# Design review: a nanobody against a Desulfobacterales protein

The nanobody covered a strongly basic surface where a helix meets neighbouring strands and a loop, with arginines and lysines surrounding a patch of aromatic and aliphatic side chains. This surface belongs to a Replication protein A C-terminal domain-containing protein from Desulfobacterales.

Target sequence: MARKATQISMDAAFKQILKDQGFLTKKDLDKLNAKIDRLEKAVKKAATAKAAATAQKRAVKGTGLRRTSATSTVLEAVQRSKKGVTFAALQKKTGFEEKKLRNIIFRLHKLGQLERVGRGVYVAVK

Starting nanobody: DVQLQASGGGSVQAGGSLRLSCVASQNIDDDAFLGWYRQVPGSQRERVALIYDDRIDYAGSVEGRFTISRDNAKNSIYLQMNNLKPEDSAVYYCRATYDGIYWGQGTQVTVSS

In silico complex, binder last:
């Protein structure tokens, strides 16, 4: 099955690819999708195990217990506000660059954990 | 406030193509979450494709066959659907967020063997 490789995008676009096209083939895309699925499963398992492992790492005091993933940091910042948090406020609180923060916002939205309620304003989904 | 008008559905044979369009009544900005969803009677709506800025995601069942795009000058979101299968038959809805979540009215896609 041949595909048109008009736009290459990893997660966001279908990357693709492609196909077949530039440097990415259907086989390459299938490998990437499988890796993404395994990473998503691993992230979900790691989030659960990370919570437990963070509790076990008592050598670092309580404040260190919350130093999990960048995604968790952003989610917690958004969860503290019922009315929403601006993009600028998230940048200030996290120190993340714009591209990184947008990737995290997109991931949280894909997971159903974050929603937009105004231009540049985000809330956590319960 | 925001109205989304979806169109482009129809009946095609398996292996065929359709292009869905969704026109918004307000300007689409790069910060909007824009997506296409589909629903078969008796099931929940499932996300098919999502676009946010230059980031795109697809459901695994349509990856490589469907392409979401947008044209901000026309306030439009598109879904190019290639190599259609009978299991793609559903009502397709566009979704956008501005100051809330907005849905189009849906457009029927029917793929026959």
């Amino acid at each position: 099955m041949a595909r048109k490789a008009t736009q290459i995008s990893m997660d966001a676009a279908f990357k693709q690819i492609l196909k077949d096209q530039g440097f990415l083939t259907k086989k390459d895309l299938d490998k990437l999708n499988a890796k993404i699925d395994r990473l998503e499963k691993a992230v979900k398992k790691a989030a659960t195990a990370k919570a437990a492992a963070t509790a076990q790492k008592r050598a670092v005091k309580g404040t260190g217990l919350r130093r999990t993933s960048a995604t968790s940091t952003v989610l917690e910042a958004v969860q503290r506000s019922k009315k929403g948090v601006t993009f600028a406020a998230l940048q200030k609180k996290t120190g993340f660059e714009e591209k990184k923060l947008r990737n995290i916002i997109f991931r949280l939205h894909k997971l159903g954990q974050l929603e937009r309620v105004g231009r540049g304003v985000y809330v956590a989904v319960k | 406030d925001v109205q989304l008008q979806a169109s482009g559905g129809g009946s095609v044979q398996a292996g065929g193509s359709l292009r869905l369009s969704c026109v918004a009544s307000q300007n689409i900005d790069d910060d909007a979450f824009l997506g296409w969803y589909r629903q078969v009677p008796g099931s929940q709506r499932e996300r098919v494709a999502l676009i946010y800025d230059d980031r795109i995601d697809y459901a695994g069942s349509v990856e490589g066959r469907f392409t979401i795009s947008r044209d901000n000058a026309k306030n439009s979101i598109y879904l190019q659907m290639n190599n259609l299968k009978p299991e793609d038959s559903a009502v397709y809805y566009c979704r956008a967020t501005y100051d809330g979540i907005y849905w189009g009215q849906g457009t029927q896609v029917t793929v026959s063997s």

All structures were predicted, and each effect on binding was judged from the computed interface, not measured. Numbering runs sequentially along each chain, without an antibody scheme. Each mutant was made from, and compared with, the best design so far, called the reference.

In the starting model, the binder's F33, L50 and Y52 covered the hydrophobic patch around target F106. Around them, binder D29, D31 and D57 paired with basic residues, and binder R95 with target E115.

## D57N and Y98K

This pair was predicted to diminish binding sharply. In CDR2, D57 had rested against target F106 and formed a salt bridge with target K110, which neutral asparagine cannot do. In CDR3, Y98K added positive charge near target R116. Either may have spoiled the charge match, but the mutant could not be placed reliably.

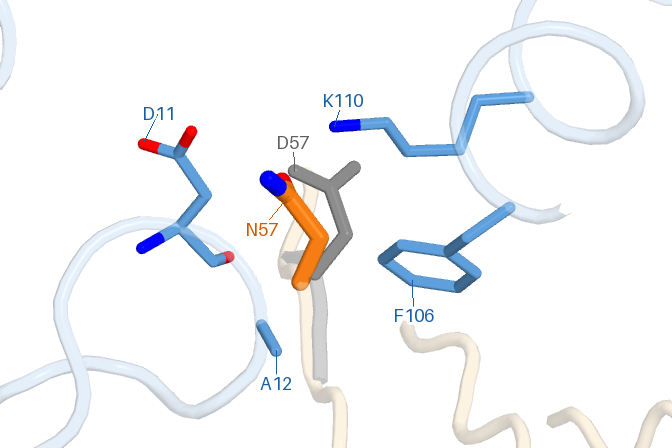
D57N near target F106 and K110, with the old side chain gray, the new one orange and target residues blue. The close-ups each come from a single predicted structure, whose polar contacts are dashed; the description keeps to bonds found in a majority of the models.

## D29G and Y52F

Together these edits were predicted to be very harmful. Glycine removed the CDR1 salt bridges to target R116 and R119. In CDR2, phenylalanine kept the ring packing but lacked the hydroxyl that had hydrogen-bonded to target R102 and Y122. Polar contacts thus disappeared on both sides of the site, including binder D31's salt bridge.

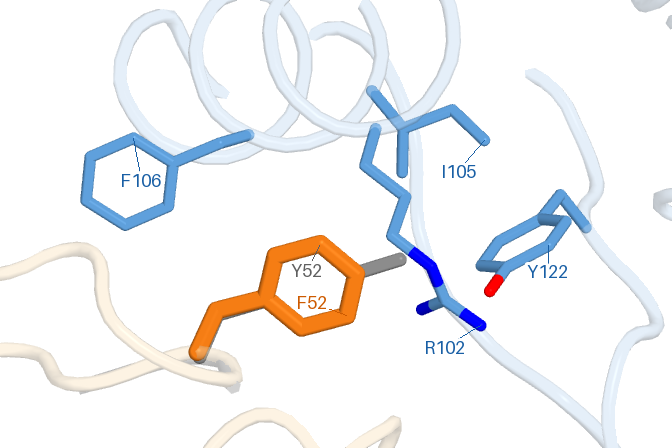
Y52F among target R102, I105, F106 and Y122.

## R55Y and D99V

A large loss of binding was predicted. In CDR2, Y55 kept arginine's packing and its hydrogen bond to the target K99 backbone, but not the one to target N103. CDR3 position 99 stayed at the fringe. The binder shifted, yet these modest contact changes did not explain so large an effect.

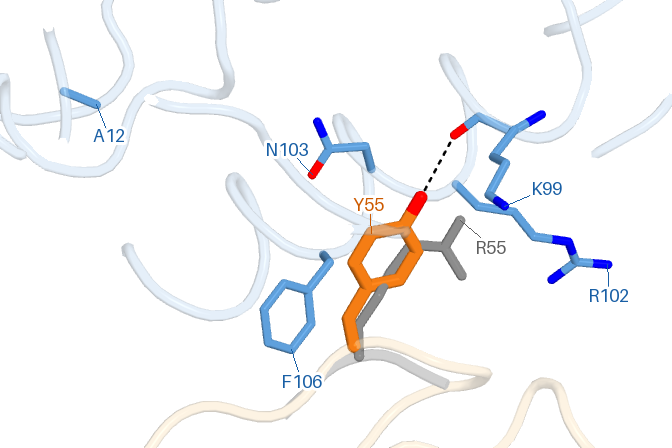
R55Y beside target K99, R102, N103 and F106.

## A32V and Y98V

The two valines were predicted to boost binding, and this mutant became the reference. In CDR1, V32 packed against target R116, which alanine had only grazed. V98 kept the backbone hydrogen bond to that arginine but lost the one to target G118. As the pose shifted, binder L50 and T97 gained packing against target K110 and R116 respectively, while binder D31 lost its salt bridge to target R102. Closer packing may have outweighed the polar losses.

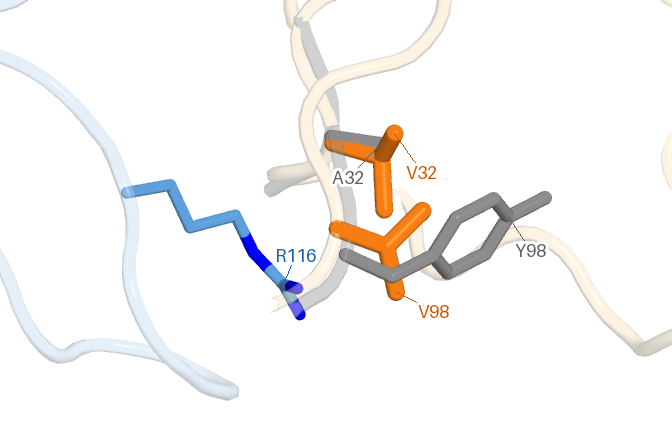
A32V and Y98V around target R116.

## V98I and I101V

These conservative CDR3 edits were predicted to be harmful. I98 retained the backbone hydrogen bond to target R116, and position 101 still only brushed target E115. The contacts offered no explanation for the decline.

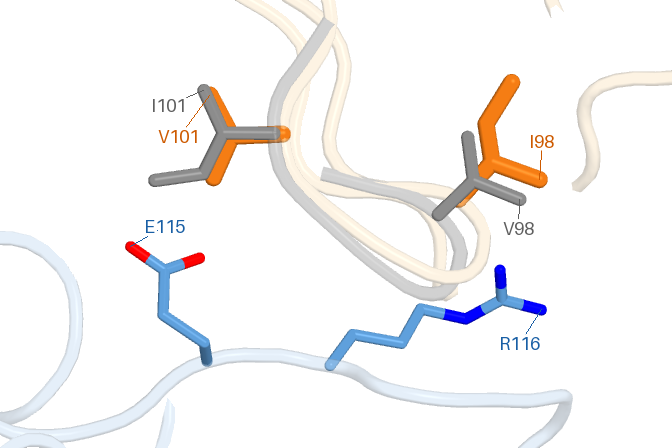
V98I and I101V near target E115 and R116.

## F33L and R95L

Predicted binding fell steeply with these leucines, leaving no dependable pose. F33 in CDR1 had contacted target I105, F106, H109, L114, R116 and Y122, a spread that leucine probably could not span. In CDR3, R95L removed the charge that had paired with target E115.

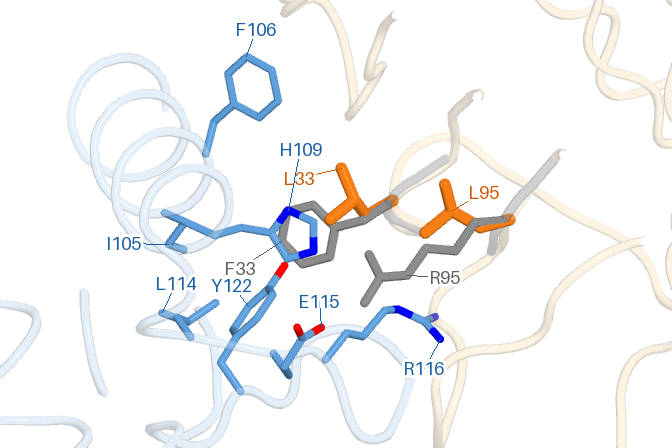
F33L and R95L with target I105, F106, H109, L114, E115, R116 and Y122.

## R55K and D57P

This CDR2 pair was predicted to be severely harmful. Lysine preserved the charge at position 55, but proline removed the partner of target K110 and may have distorted the backbone. With the binder's placement uncertain, neither effect could be confirmed.

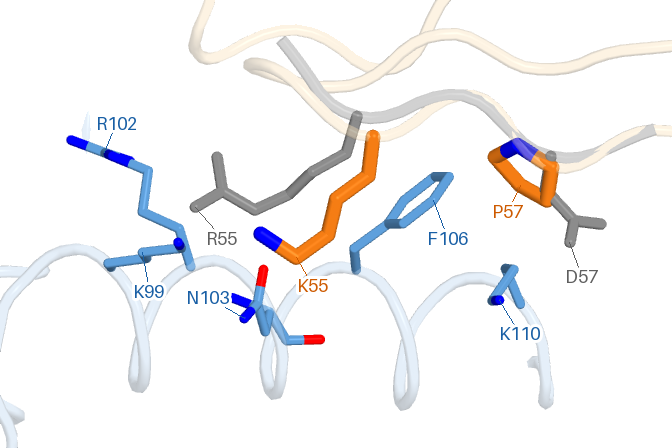
R55K and D57P along target K99, R102, N103, F106 and K110.

## R55H and G100R

The mutant was predicted to diminish binding greatly. H55 still lay against target N103 and F106, but lost arginine's hydrogen bonds and its contact with target R102. CDR3 position 100 hardly reached target R116 before or after. The visible changes were at position 55, although that did not establish the cause.

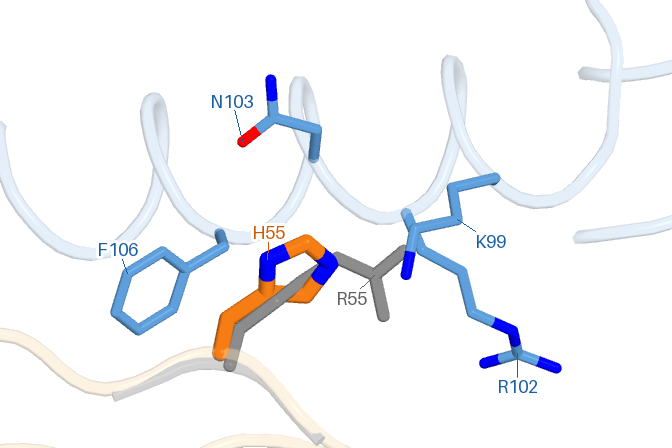
R55H beside target K99, R102, N103 and F106.

## D29E and F33Y

Though chemically mild, these CDR1 edits were predicted to be very harmful, and no trustworthy pose emerged. Glutamate lengthened the side chain that had paired with target R116 and R119. Tyrosine added a hydroxyl to a closely surrounded ring, where it may have lacked room or a polar partner.

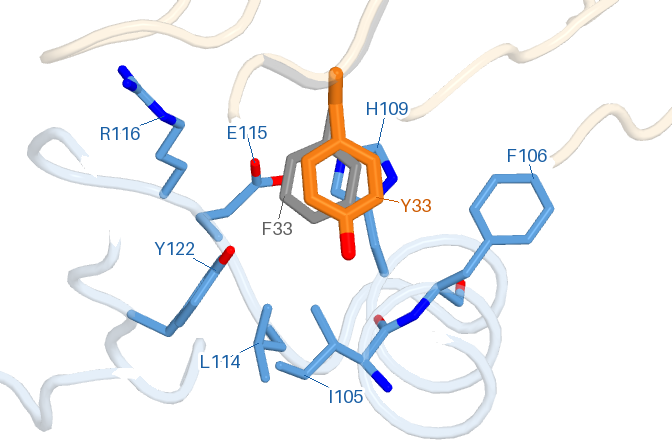
F33Y amid target I105, F106, H109, L114, R116 and Y122.

## L50V and Y52F

The prediction was for much weaker binding, without a reliable pose. L50 in CDR2 had leaned on target F106 and K110, which the shorter valine might not reach. Y52F again deleted the hydroxyl that had bonded to target R102 and Y122.

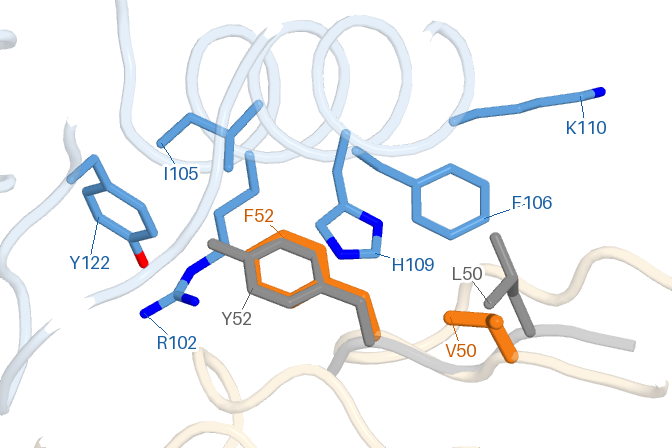
L50V and Y52F facing target R102, I105, F106, H109, K110 and Y122.

## F33L and Y52F

Editing both central aromatics was predicted to be highly harmful. Leucine offered less surface to the patch around target I105 and F106, and phenylalanine could not hydrogen-bond to target Y122. Both losses were plausible causes, but the modelled complex was too uncertain to inspect.

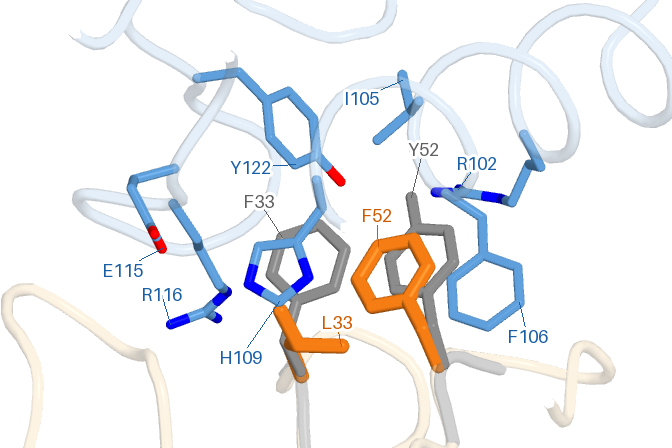
F33L and Y52F with target R102, I105, F106, H109, R116 and Y122.

## D53F and G100R

This combination was predicted to be helpful and became the reference. In CDR2, F53 packed against target R102, which aspartate had scarcely touched, while binder Y52 lost its hydrogen bond to that residue. An aromatic ring can lie favorably along an arginine, which may explain the gain. R100 remained peripheral, though its contribution was not isolated.

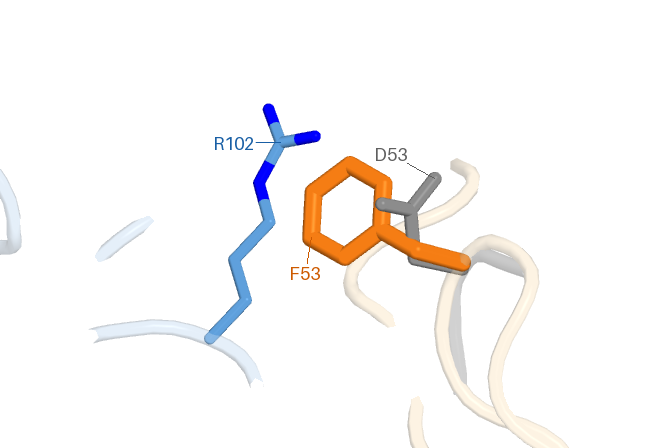
D53F next to target R102.

## L50T and Y52S

These small polar replacements were predicted to diminish binding drastically. T50 lost most of leucine's packing. S52 still touched target F106 but no longer reached target R102, I105 or Y122. The binder moved and lost the backbone hydrogen bond from its D31 to target R116, suggesting that CDR2 bulk helped to seat the whole interface.

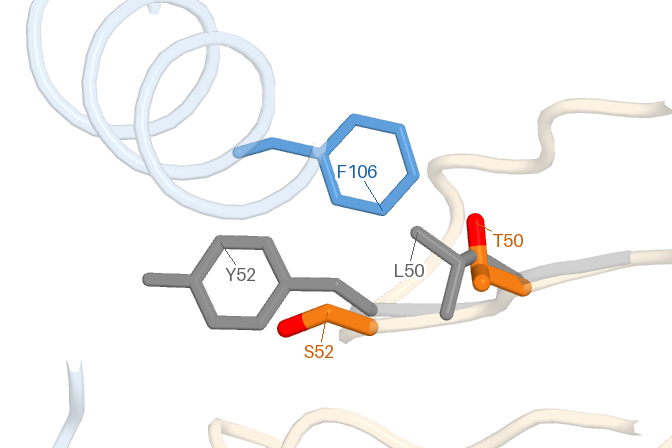
L50T and Y52S around target F106.

## F33Y and R55N

A strongly harmful effect was predicted, and the binder had no convincing placement. Tyrosine again brought a hydroxyl to the largely nonpolar centre, while asparagine shortened the side chain that had reached target K99 and N103. Their separate effects remained unresolved.

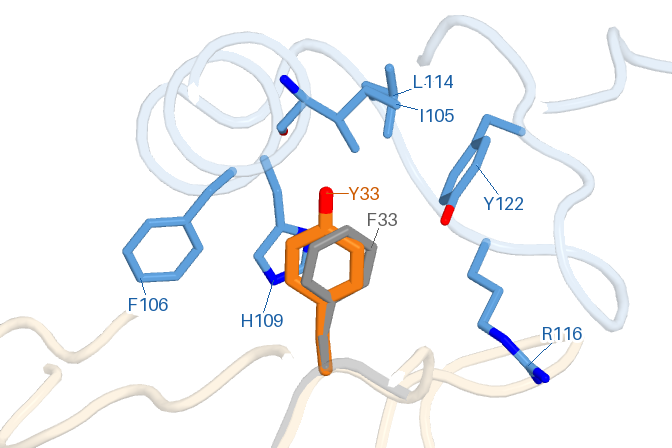
F33Y among target I105, F106, H109, L114, R116 and Y122.

## F53S and V98Y

These edits were predicted to diminish binding. Serine gave up the packing against target R102, although binder Y52 regained its hydrogen bond there. The restored Y98 kept the backbone bond to target R116, and binder F33 lost its packing against target F106. Recovering a hydrogen bond apparently did not repay the lost packing.

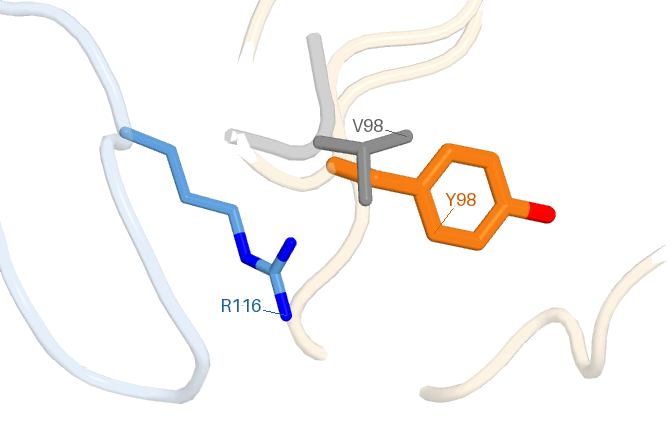
V98Y beside target R116.

## F33L and R55Q

This mutant was predicted to be very harmful to binding. L33 reached only target F106 and H109, losing target I105, L114, R116 and Y122. Q55 kept its packing but made neither of arginine's hydrogen bonds. The shrunken footprint suggested that phenylalanine was needed to bridge the target's helix and strands.

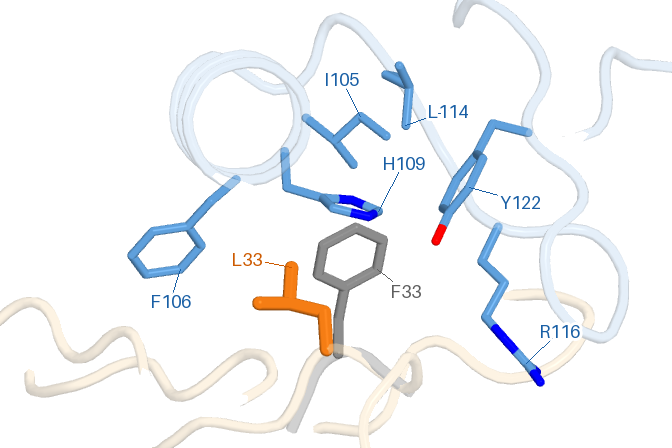
F33L with target I105, F106, H109, L114, R116 and Y122.

## V32G and Y52V

Binding was predicted to weaken. V52 retained only target F106, losing the ring's wider packing and the hydrogen bond to target Y122. Position 32 made little contact either way, but glycine may have loosened CDR1. In the shifted pose, binder D31 left target R116 and G120 and paired with target R102.

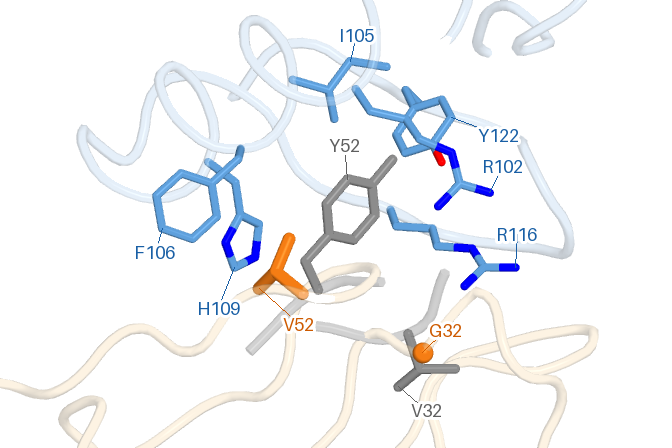
V32G and Y52V near target R102, I105, F106, H109, R116 and Y122.

## R55D and T97S

The pair was predicted to boost binding and was carried forward as the reference. D55 lost the hydrogen bonds to target K99 and N103, keeping only its packing against target F106, so those bonds were dispensable here. In CDR3, S97 traded packing against target R116 for a hydrogen bond to target E115. That bond, a better charge match with the basic helix, or both could account for the gain.

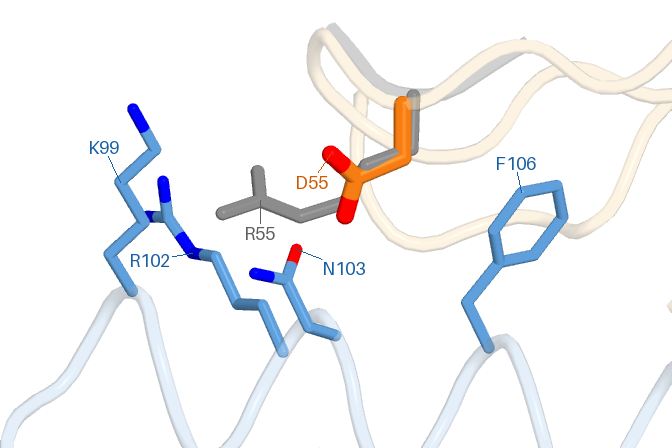
R55D beside target K99, R102, N103 and F106.

## D31T and I101L

These edits were predicted to be severely harmful, with no credible pose remaining. D31 in CDR1 had held target R116 through a salt bridge and a backbone hydrogen bond, and had also bonded to the target G120 backbone. Since binder I101 was marginal to the interface, losing the carboxylate seemed the likelier cause.

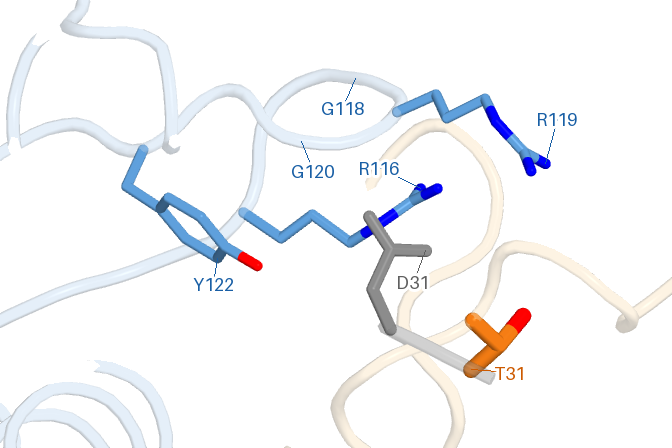
D31T near target R116, G118, R119, G120 and Y122.

## The design with A32V, D53F, R55D, T97S, Y98V and G100R

The best design combined these edits and was predicted to bind far better than the starting nanobody, with a confidently modelled interface.

Final sequence: DVQLQASGGGSVQAGGSLRLSCVASQNIDDDVFLGWYRQVPGSQRERVALIYFDDIDYAGSVEGRFTISRDNAKNSIYLQMNNLKPEDSAVYYCRASVDRIYWGQGTQVTVSS

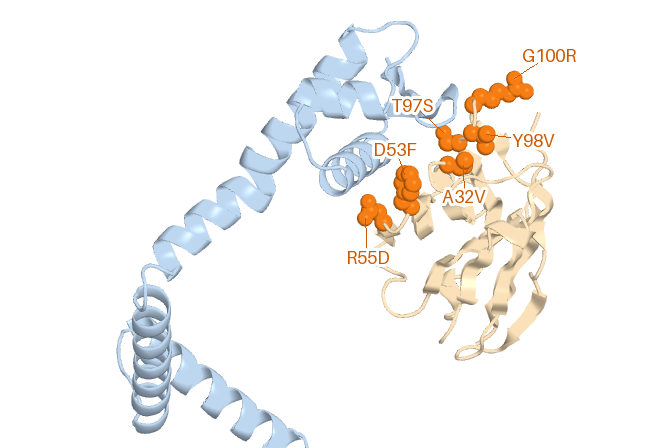
The final complex, with the target pale blue, the binder pale orange and side chains that differ from the start as orange spheres.

## What this target wants from a binder

The predictions favored an aromatic centre. Binder F33 spanned the target's helix and strands, Y52 combined ring packing with a hydrogen bond to target Y122, and L50 covered target F106 and K110. Every mutant that altered one of these three binder residues fared worse, even with conservative replacements, although each carried a second edit.

Around that centre, the models favored acidic side chains facing basic ones: binder D29 and D31 at target R116 and its adjoining loop, and binder D57 at target K110. The binder's framework R47 also held that lysine. Nonpolar packing suited the target's arginines too, with binder F53 against target R102 and binder V32 against target R116.

In CDR3, the favored design had a small polar residue at 97 facing target E115, and valine at 98, which bonded through its backbone. Binder position 55 was less clear: aspartate accompanied a gain, while all the neutral or basic replacements tried accompanied losses. Overall, the predictions argued against shrinking the hydrophobic centre, adding a hydroxyl at binder position 33, removing the one at 52, or neutralizing the acidic rim.